Recognition of an AbiEii toxin by an antibody Fv

An arginine stood out from a loop just beyond a helix of the target, offering both a positive charge and a flat surface for aromatic rings. The target was the nucleotidyl transferase AbiEii toxin of a Brevibacterium type IV toxin-antitoxin system, or possibly one domain of it. All structures here were computed, and each outcome reflects a predicted interface, not a measured affinity.

Target sequence: MSSRFGFGALQPVELIDLEYQIAQKIHALTDPDYSRAHDLVDLQLLWAAEPELDSVREFCVRTFNFRRAQEWPPVPLRPMDDWEPAYNLSREETEIDGDSLVLADIGSAREWLTQIITSINAAAVT

Starting Fv: VH: EVKLVESGGGLVKPGGSLKLSCAASGFTFSKYWMSWVRQSPEKRLEWVAEVSQDGDKTYYPDTVTGRFTISRDNAKNILYLEMSSLRSEDTAMYYCTRFGRGSSEGPYFKYWGQGTLVTVSA VL: DILLTQSPASLSASVGETVTITCRASENIYNELAWYQQKQGKSPQLLVYNADNLLEGVPSRFSGSGSDTQFSLKINTLQPEDFGTYYCQHAFSEFLTFGGGTKLEIK

Here is the predicted structure of the unmutated complex.
């Protein structure tokens, strides 16, 4: 596991770069046909490790360009109200102490995702 | 059921030209990038062309740039590959291919036709 | 140019054995690697994408692993239908390339 991940995860194989994982999750979350609520939970956990925004941006631009599905940046996001039960279940499955790294409300999480995409897209300019 | 059927292969002399076709069915053709992959007699696989949904973006490796042109007709659901200035090393089975969708399947060749053989020989 | 080097180039094995085929990338490609199976006289078929994800319908005796520059395809308890040629392919750049292949033959 990369030391930059910051969690000491107990995964059986080597993990790839944090910023790259974040870019892949953002692409998966914004797939018009095959996106999952669990990826929104996972992304919040990855984001808690404080990624380097310029690196995330580089990987996002590359991933969106080469995956040929949706364009970077993928805003505005589709509605996610239909995800509420699956989002809540996914939060419970990743349950850590009540001071959660994961937002309790799907609407707040969707707004958070929009904000981080905007921040990522601005990073190389500043 | 996704179905891709190539045609137009044959024997051609070096320096000649040939146009391949791929008839697509079982999916909304205009929603997907399409590609050509070839396999040499030595069984080496090489991606040789891809084209965007509406045909406005095309990509080629250096081995075929300037000699091959990919295009599509979304009204007829046909993918094309025009090949010119053909060389003996262009001898191969040419496959029409389509990517899967989204980050879960990436730019990987999920669907393949049966291929059409191009032989470049004096 | 990202080069993929597969090993071994060929491999003989018996039904019921477990085999591992490797693919090494000349540069870091993170998890952007796929595995294909090609049976004699047929088109290649996608088996694994993003290094370790099995395509729907692929038997669970297949598994992909690895990241960055070192990748493996493992086939547990070989079946007669598993013999053929296996290719890796990266998707990390605008130029998609394949490994040279590993021919898996029945002993």
């Amino acid at each position: 596991m990369s030391s930059r991940f910051g969690f000491g995860a107990l995964q059986p194989v080597e993990l790839i770069d944090l910023e790259y994982q974040i870019a892949q999750k953002i692409h998966a979350l914004t797939d018009p046909d095959y996106s999952r609520a669990h990826d929104l939970v996972d992304l919040q956990l990855l984001w808690a490790a404080e990624p380097e925004l310029d690196s995330v941006r580089e990987f996002c631009v590359r991933t969106f360009n080469f995956r040929r599905a949706q364009e970077w940046p993928p805003v505005p996001l589709r509605p996610m109200d239909d995800w509420e039960p699956a989002y809540n279940l996914s939060r419970e499955e990743t349950e850590i102490d009540g001071d959660s790294l994961v937002l309790a409300d799907i609407g707040s999480a969707r707004e958070w995702l929009t904000q981080i995409i905007t921040s990522i897209n601005a990073a190389a300019v500043t | 059921e996704v179905k891709l059927v190539e045609s137009g292969g044959g024997l051609v002399k070096p320096g000649g030209s040939l146009k391949l076709s791929c008839a697509a069915s079982g999916f909304t053709f205009s929603k997907y990038w399409m590609s050509w992959v070839r396999q040499s007699p030595e069984k080496r696989l090489e991606w040789v062309a891809e084209v965007s949904q509406d045909g406005d973006k095309t990509y080629y490796p250096d081995t075929v740039t300037g000699r091959f042109t990919i295009s599509r007709d979304n009204a007829k659901n046909i993918l094309y590959l025009e090949m010119s200035s053909l060389r003996s090393e262009d001898t191969a089975m040419y496959y029409c291919t389509r990517f899967g969708r989204g980050s879960s399947e990436g730019p990987y060749f999920k669907y393949w036709g049966q291929g059409t053989l191009v032989t470049v020989s004096a | 140019d990202i080069l993929l080097t597969q090993s071994p180039a060929s491999l003989s094995a018996s039904v019921g054995e477990t085999v591992t085929i490797t693919c090494r990338a000349s540069e870091n490609i993170y998890n952007e690697l796929a595995w294909y199976q090609q049976k004699q006289g047929k088109s290649p078929q996608l088996l694994v994408y993003n290094a370790d994800n099995l395509l729907e319908g692929v038997p669970s005796r297949f598994s992909g692993s690895g990241s960055d520059t070192q990748f493996s395809l493992k086939i547990n308890t070989l079946q007669p239908e598993d013999f053929g040629t296996y290719y890796c392919q990266h998707a990390f750049s605008e130029f998609l390339t394949f490994g040279g292949g590993t021919k898996l033959e029945i002993k």

Numbering runs sequentially along each chain. Binder residues are marked heavy-chain or light-chain, and unmarked residues are the target's. At the start, that arginine, R68, lay against heavy-chain W33 and F99 and formed a salt bridge with heavy-chain E50. Light-chain E32 paired with R62 and R67 and hydrogen-bonded to Y20.

1. The light-chain Y30T+N31W variant was predicted to bind far less strongly than the starting design. In CDR-L1, light-chain Y30 had rested on D17, Y20 and F59, while light-chain N31 hydrogen-bonded to Y20. The variant could not be placed with confidence. Shrinking one side chain and enlarging its polar neighbour may have spoiled the fit around Y20.

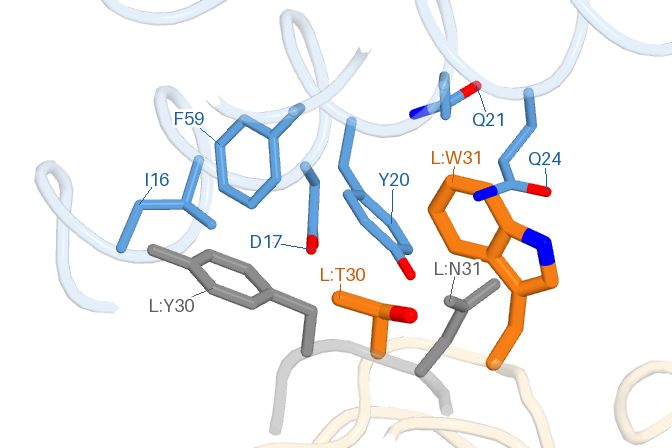
Light-chain Y30T+N31W near D17, Y20 and F59, with old side chains gray, new ones orange and target residues blue. Each close-up shows one of several predicted models, with close polar atoms joined by dashes; the discussion ignores those that don't recur across predictions.

2. According to the model, heavy-chain F99T+S103R likely diminished binding. Both positions lay in CDR-H3, where heavy-chain F99 had flanked R68 and heavy-chain S103 had touched H27 and hydrogen-bonded to A28 and R67. No reliable pose emerged. Plausibly, threonine could not replace the ring, or a long cation fitted poorly beside R67.

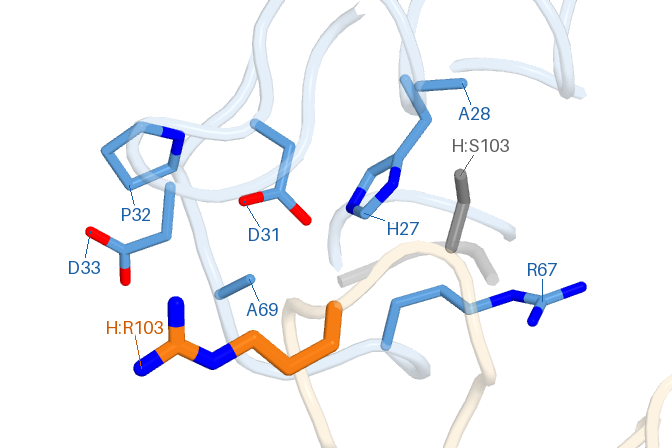
Heavy-chain S103R laid onto the earlier pose, near H27, A28 and R67.

3. Light-chain Y30K+E94R improved predicted binding, and both swaps were carried forward. Light-chain K30 kept the tyrosine's contact with Y20 and formed a salt bridge with D17. In CDR-L3, light-chain R94 lay on F66 as the glutamate had, and added hydrogen bonds to N65 and, through its backbone, R68. These gains apparently outweighed the like charge of R68 nearby and the loss of the links from light-chain N31 to Y20 and light-chain E32 to R62.

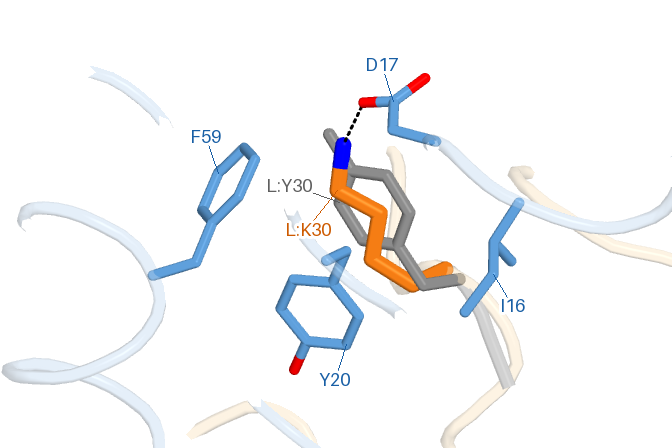
Light-chain Y30K near D17, Y20 and F59.

4. After heavy-chain S103D + light-chain F92L, the binder was expected to show a large loss in affinity relative to the best design so far. The serine had hydrogen-bonded to H27 and D31. The phenylalanine, in CDR-L3, had lain against Y20 and R62, with a backbone hydrogen bond to the latter. With no dependable pose for the variant, the loss could not be pinned on either swap.

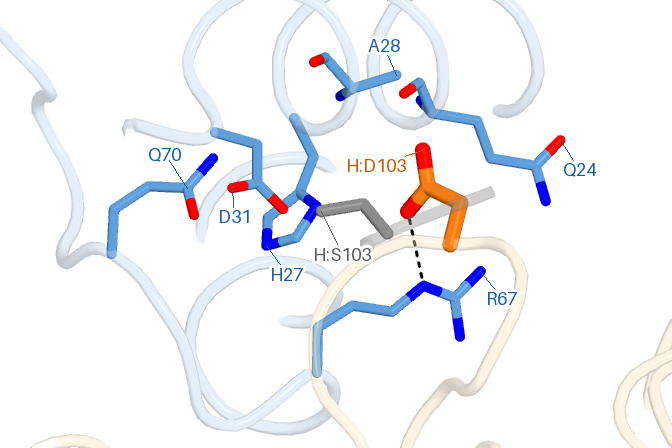
Heavy-chain S103D near H27, A28 and D31.

5. Relative to the best design so far, heavy-chain G106Q + light-chain F92M made the Fv a much poorer predicted binder. The CDR-H3 glycine had only grazed R67, and the new pose was uncertain. Flexible methionine may have been a poor substitute for a flat ring against R62, though replacing glycine could also have strained the loop.

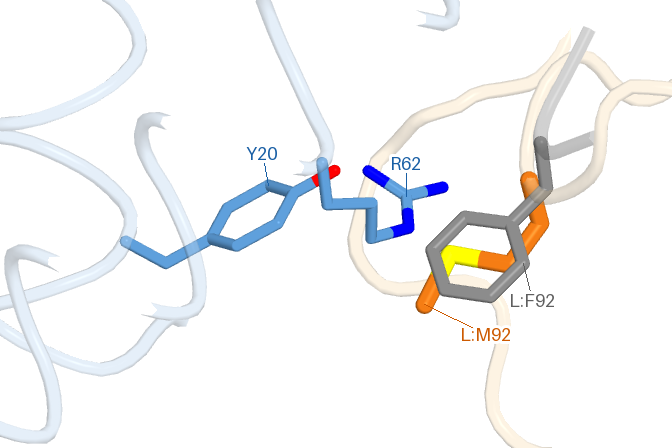
Light-chain F92M near Y20 and R62.

6. The light-chain N31R+L96P variant was predicted to bind far less strongly. Light-chain N31 had by now settled against I16, with a hydrogen bond to Q24, while light-chain L96 brushed R68. The model found no convincing arrangement. Arginine may have been too long for the asparagine's place, or proline may have distorted CDR-L3.

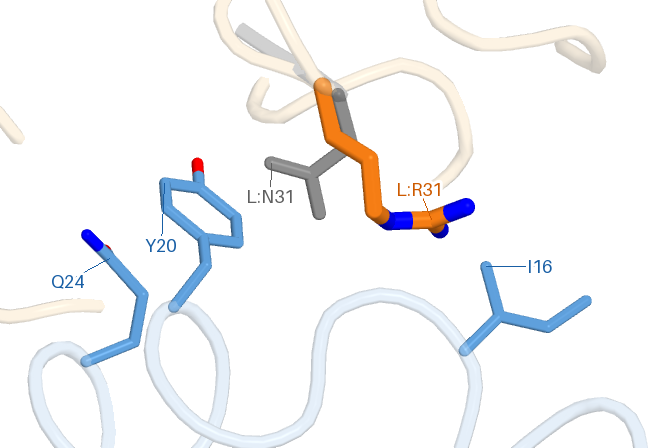
Light-chain N31R near I16, Y20 and Q24.

7. In the model, light-chain S93V+L96F likely diminished binding sharply. The serine had made only glancing contact with R62, F66 and R68, and the leucine with R68. Such faint contacts did not explain the loss, and the variant had no trustworthy pose. The bulkier side chains may have disturbed the shape of CDR-L3.

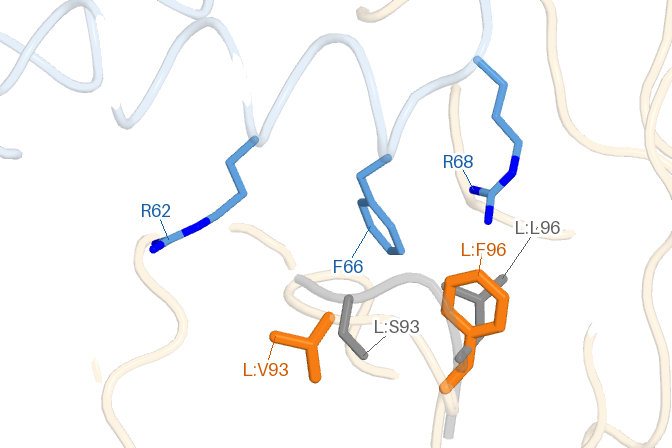
Light-chain S93V+L96F near R62, F66 and R68.

8. Light-chain F92D+S93E weakened predicted binding. The new glutamate formed a salt bridge with R62, as light-chain E32 again did, but the aspartate gave up the ring's contacts with Y20 and R62 for a backbone hydrogen bond to R68. The pose shifted, light-chain E32 lost R67, and light-chain R94 left F66. Pairing charges with R62 apparently did not repay the lost packing.

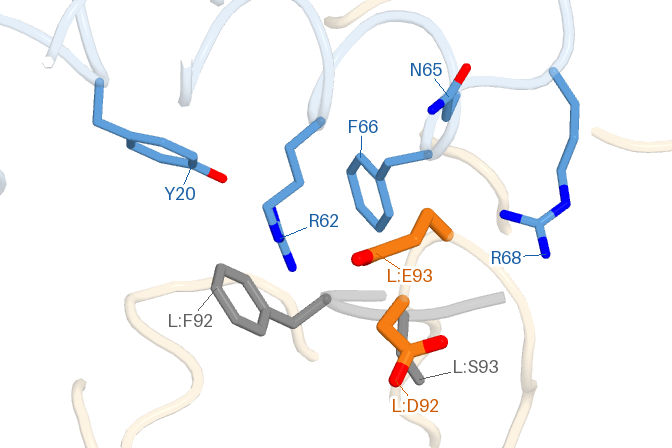
Light-chain F92D+S93E near Y20, R62 and F66.

9. After heavy-chain Y108W + light-chain F92Y, the binder was expected to gain affinity over the best design so far, and both swaps were kept. Light-chain Y92 preserved the packing on Y20 and R62 and the backbone hydrogen bond. In CDR-H3, heavy-chain W108 just reached R67, where the tyrosine had made no steady contact. These small differences left the gain largely unexplained.

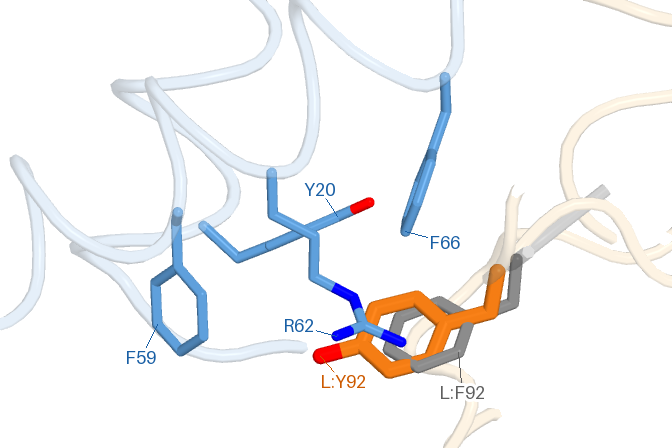
Light-chain F92Y near Y20 and R62.

10. Relative to the best design so far, heavy-chain S103D + light-chain S93D made the Fv a better predicted binder, and both swaps were retained. The heavy-chain serine, by then only skimming A28 and R67, gave way to an aspartate resting on Y34. Light-chain D93 stayed marginal. Heavy-chain K31, Y32 and R101 gained contacts with D33, Y34 and D31, respectively, while heavy-chain W33 lost a hydrogen bond to R68 and light-chain K30 left F59. Closer engagement of the acidic loop probably helped. The contrast with step 4 suggested that the effect of heavy-chain S103D depended on, or was masked by, the accompanying residues.

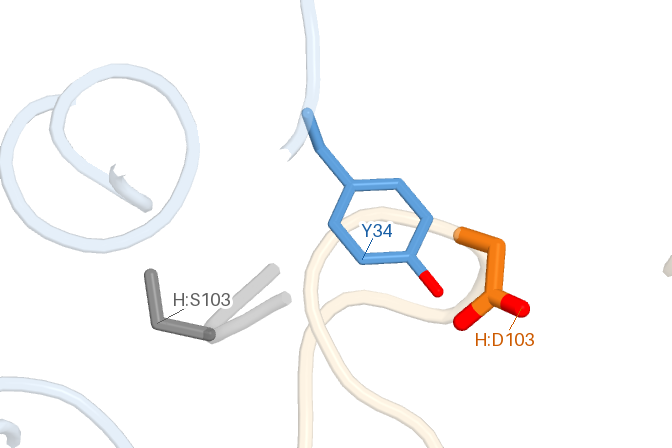
Heavy-chain S103D near Y34, with the old binder laid onto the new pose.

11. The heavy-chain E50D+G102Y variant was expected to bind far less strongly. The shorter acid in CDR-H2 still paired with R68. In CDR-H3, the tyrosine lay on Y34 but lacked the glycine's backbone hydrogen bonds to D31 and R36. Heavy-chain K31, Y32 and D103 also lost contacts with D33 and Y34, suggesting that the added bulk disrupted a close fit.

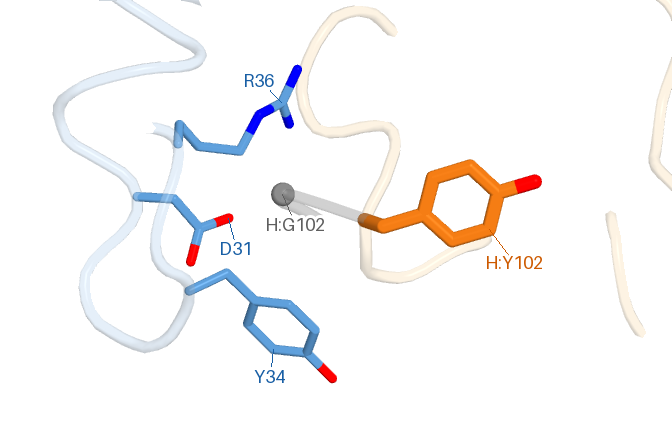
Heavy-chain G102Y near D31, Y34 and R36.

12. By the model's account, heavy-chain E50F + light-chain D93G likely diminished binding greatly. The glutamate had formed a salt bridge with R68, whereas the aspartate had scarcely met R62 and F66. No pose could be assigned with confidence. Removing the arginine's charge partner was the more obvious cause, although glycine might also have loosened CDR-L3.

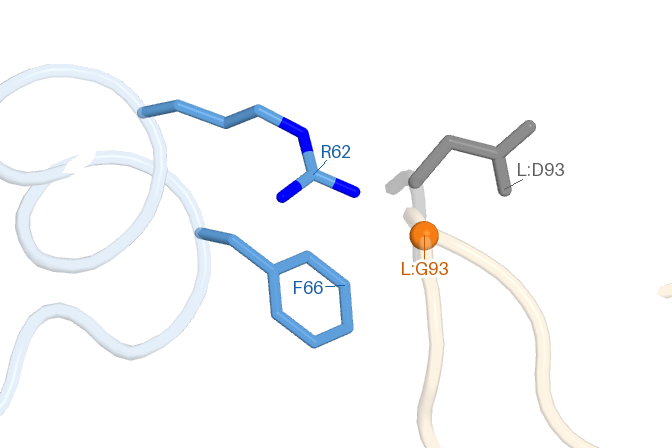
Light-chain D93G near R62 and F66.

13. Heavy-chain R101H + light-chain N50Y weakened predicted binding severely. The CDR-H3 arginine had bridged D31 and D33 and lain on Y34; the shorter, mostly neutral histidine offered just a hydrogen bond to D33. In CDR-L2, the tyrosine packed and hydrogen-bonded against R67, which the asparagine had hardly reached. That gain seemingly could not offset the lost salt bridges and the loss of neighbouring heavy-chain contacts with A28, D33 and Y34.

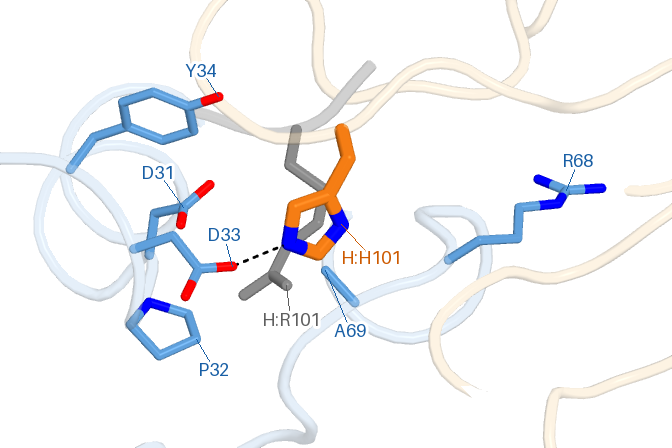
Heavy-chain R101H near D31, D33 and Y34.

14. After light-chain Y92F+D93T, the binder was expected to have about the same affinity as the best design so far, which stayed in place. Phenylalanine kept the packing and backbone hydrogen bond at R62, and threonine merely brushed F66, though light-chain L96 slipped off R68. Neither the hydroxyl nor the negative charge appeared essential here.

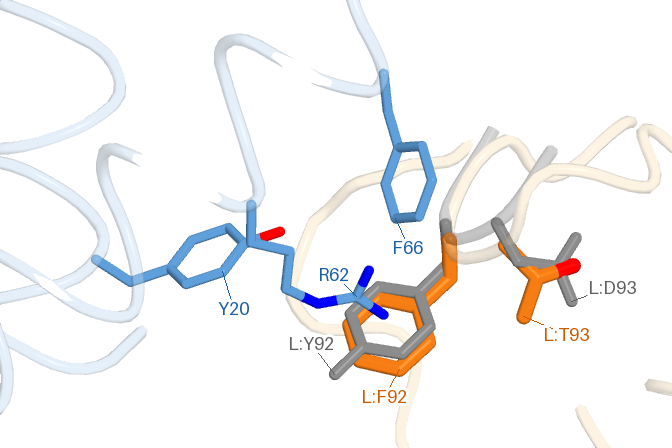
Light-chain Y92F+D93T near Y20, R62 and F66.

15. Relative to the best design so far, heavy-chain W33E+G102M made the Fv a much poorer predicted binder. In CDR-H1, the glutamate kept contact with R68 and added a salt bridge. Methionine spread over A28, D31, Y34 and R36 but, like tyrosine in step 11, lacked the glycine's backbone hydrogen bonds. The pose moved, heavy-chain D103 traded Y34 for R36, and heavy-chain K57 lost its salt bridge with E71. The new contacts apparently came at the cost of the overall fit.

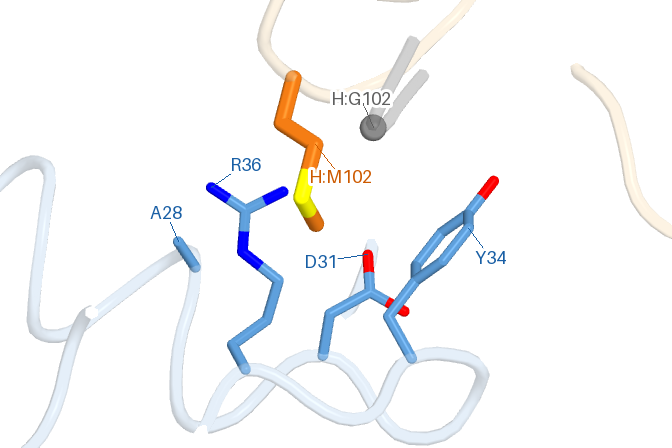
Heavy-chain G102M near A28, D31, Y34 and R36, with the old binder laid onto the new pose.

16. The heavy-chain Y32R + light-chain N50I variant was predicted to bind less strongly. The CDR-H1 tyrosine had hydrogen-bonded to Y34, whereas arginine barely reached D33. Isoleucine, like the asparagine before it, only grazed Q24 and R67. Heavy-chain K31 and K57 lost their salt bridges with D33 and E71, and heavy-chain E105 approached the like-charged D31, all of which may have contributed.

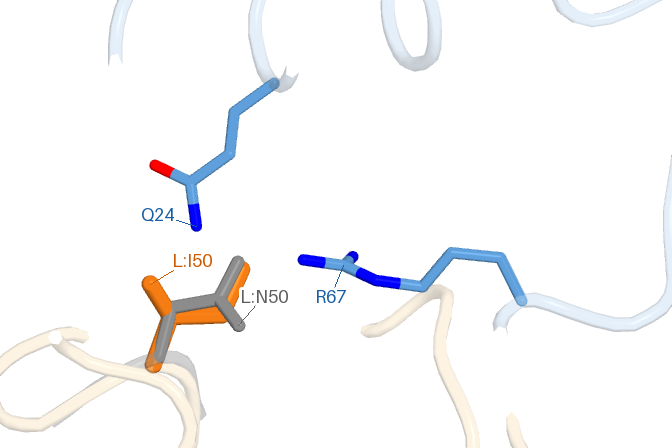
Light-chain N50I near Q24 and R67.

17. On the model's evidence, heavy-chain W33Y + light-chain Y92L likely diminished binding by a wide margin. The smaller heavy-chain ring still lay on R68, but leucine touched F66 in place of the tyrosine's packing and hydrogen bond at R62. Heavy-chain Y32, R101 and D103 all lost contacts with Y34. Either swap could have been responsible, though every variant without a ring at light-chain position 92 had fared worse.

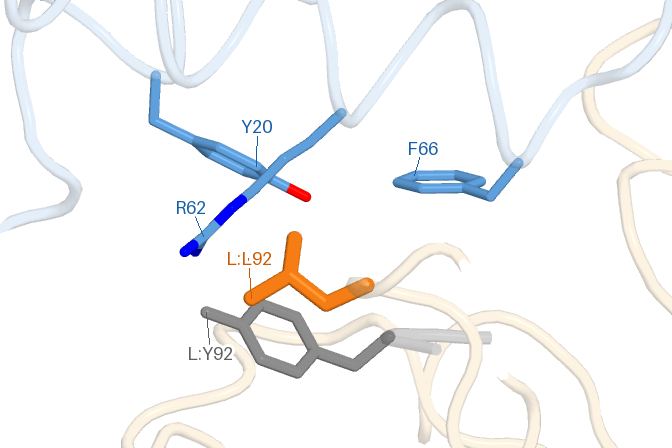
Light-chain Y92L near Y20, R62 and F66.

The best design overall came from step 10 and carried heavy-chain S103D+Y108W and light-chain Y30K+F92Y+S93D+E94R. It was predicted to bind far better than the starting Fv, with moderate confidence in the modelled interface.

Final Fv: VH: EVKLVESGGGLVKPGGSLKLSCAASGFTFSKYWMSWVRQSPEKRLEWVAEVSQDGDKTYYPDTVTGRFTISRDNAKNILYLEMSSLRSEDTAMYYCTRFGRGDSEGPWFKYWGQGTLVTVSA VL: DILLTQSPASLSASVGETVTITCRASENIKNELAWYQQKQGKSPQLLVYNADNLLEGVPSRFSGSGSDTQFSLKINTLQPEDFGTYYCQHAYDRFLTFGGGTKLEIK

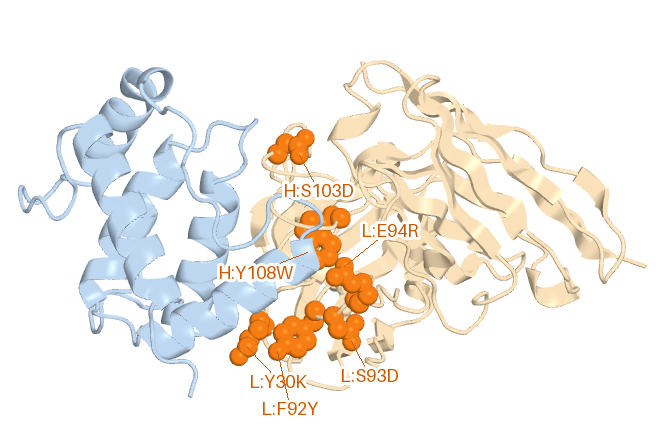
The final complex, with the target pale blue, the binder pale orange and side chains that differ from the start as orange spheres.

Because swaps came in pairs, the preferences at single positions remained inferences. Around R68, the predictions favored an acid at heavy-chain position 50, flanked by the rings of heavy-chain W33 and F99. At the acidic loop bearing D31, D33 and Y34, they favored heavy-chain K31 and R101 for charge, Y32 for a hydrogen bond, D103 against Y34, and a glycine at 102 that let the backbone approach. In the light chain, they favored K30 opposite D17, the polar N31 and E32 toward Q24, Y20 and R67, phenylalanine or tyrosine at 92 against R62, and R94 along N65 and F66. Light-chain position 93 accepted serine, aspartate or threonine. The predictions argued against bulk at heavy-chain 102 or light-chain 31, replacing light-chain L96 with proline or phenylalanine, removing the charges that met R68 and the acidic loop, and trading a well-seated aromatic ring for an extra salt bridge.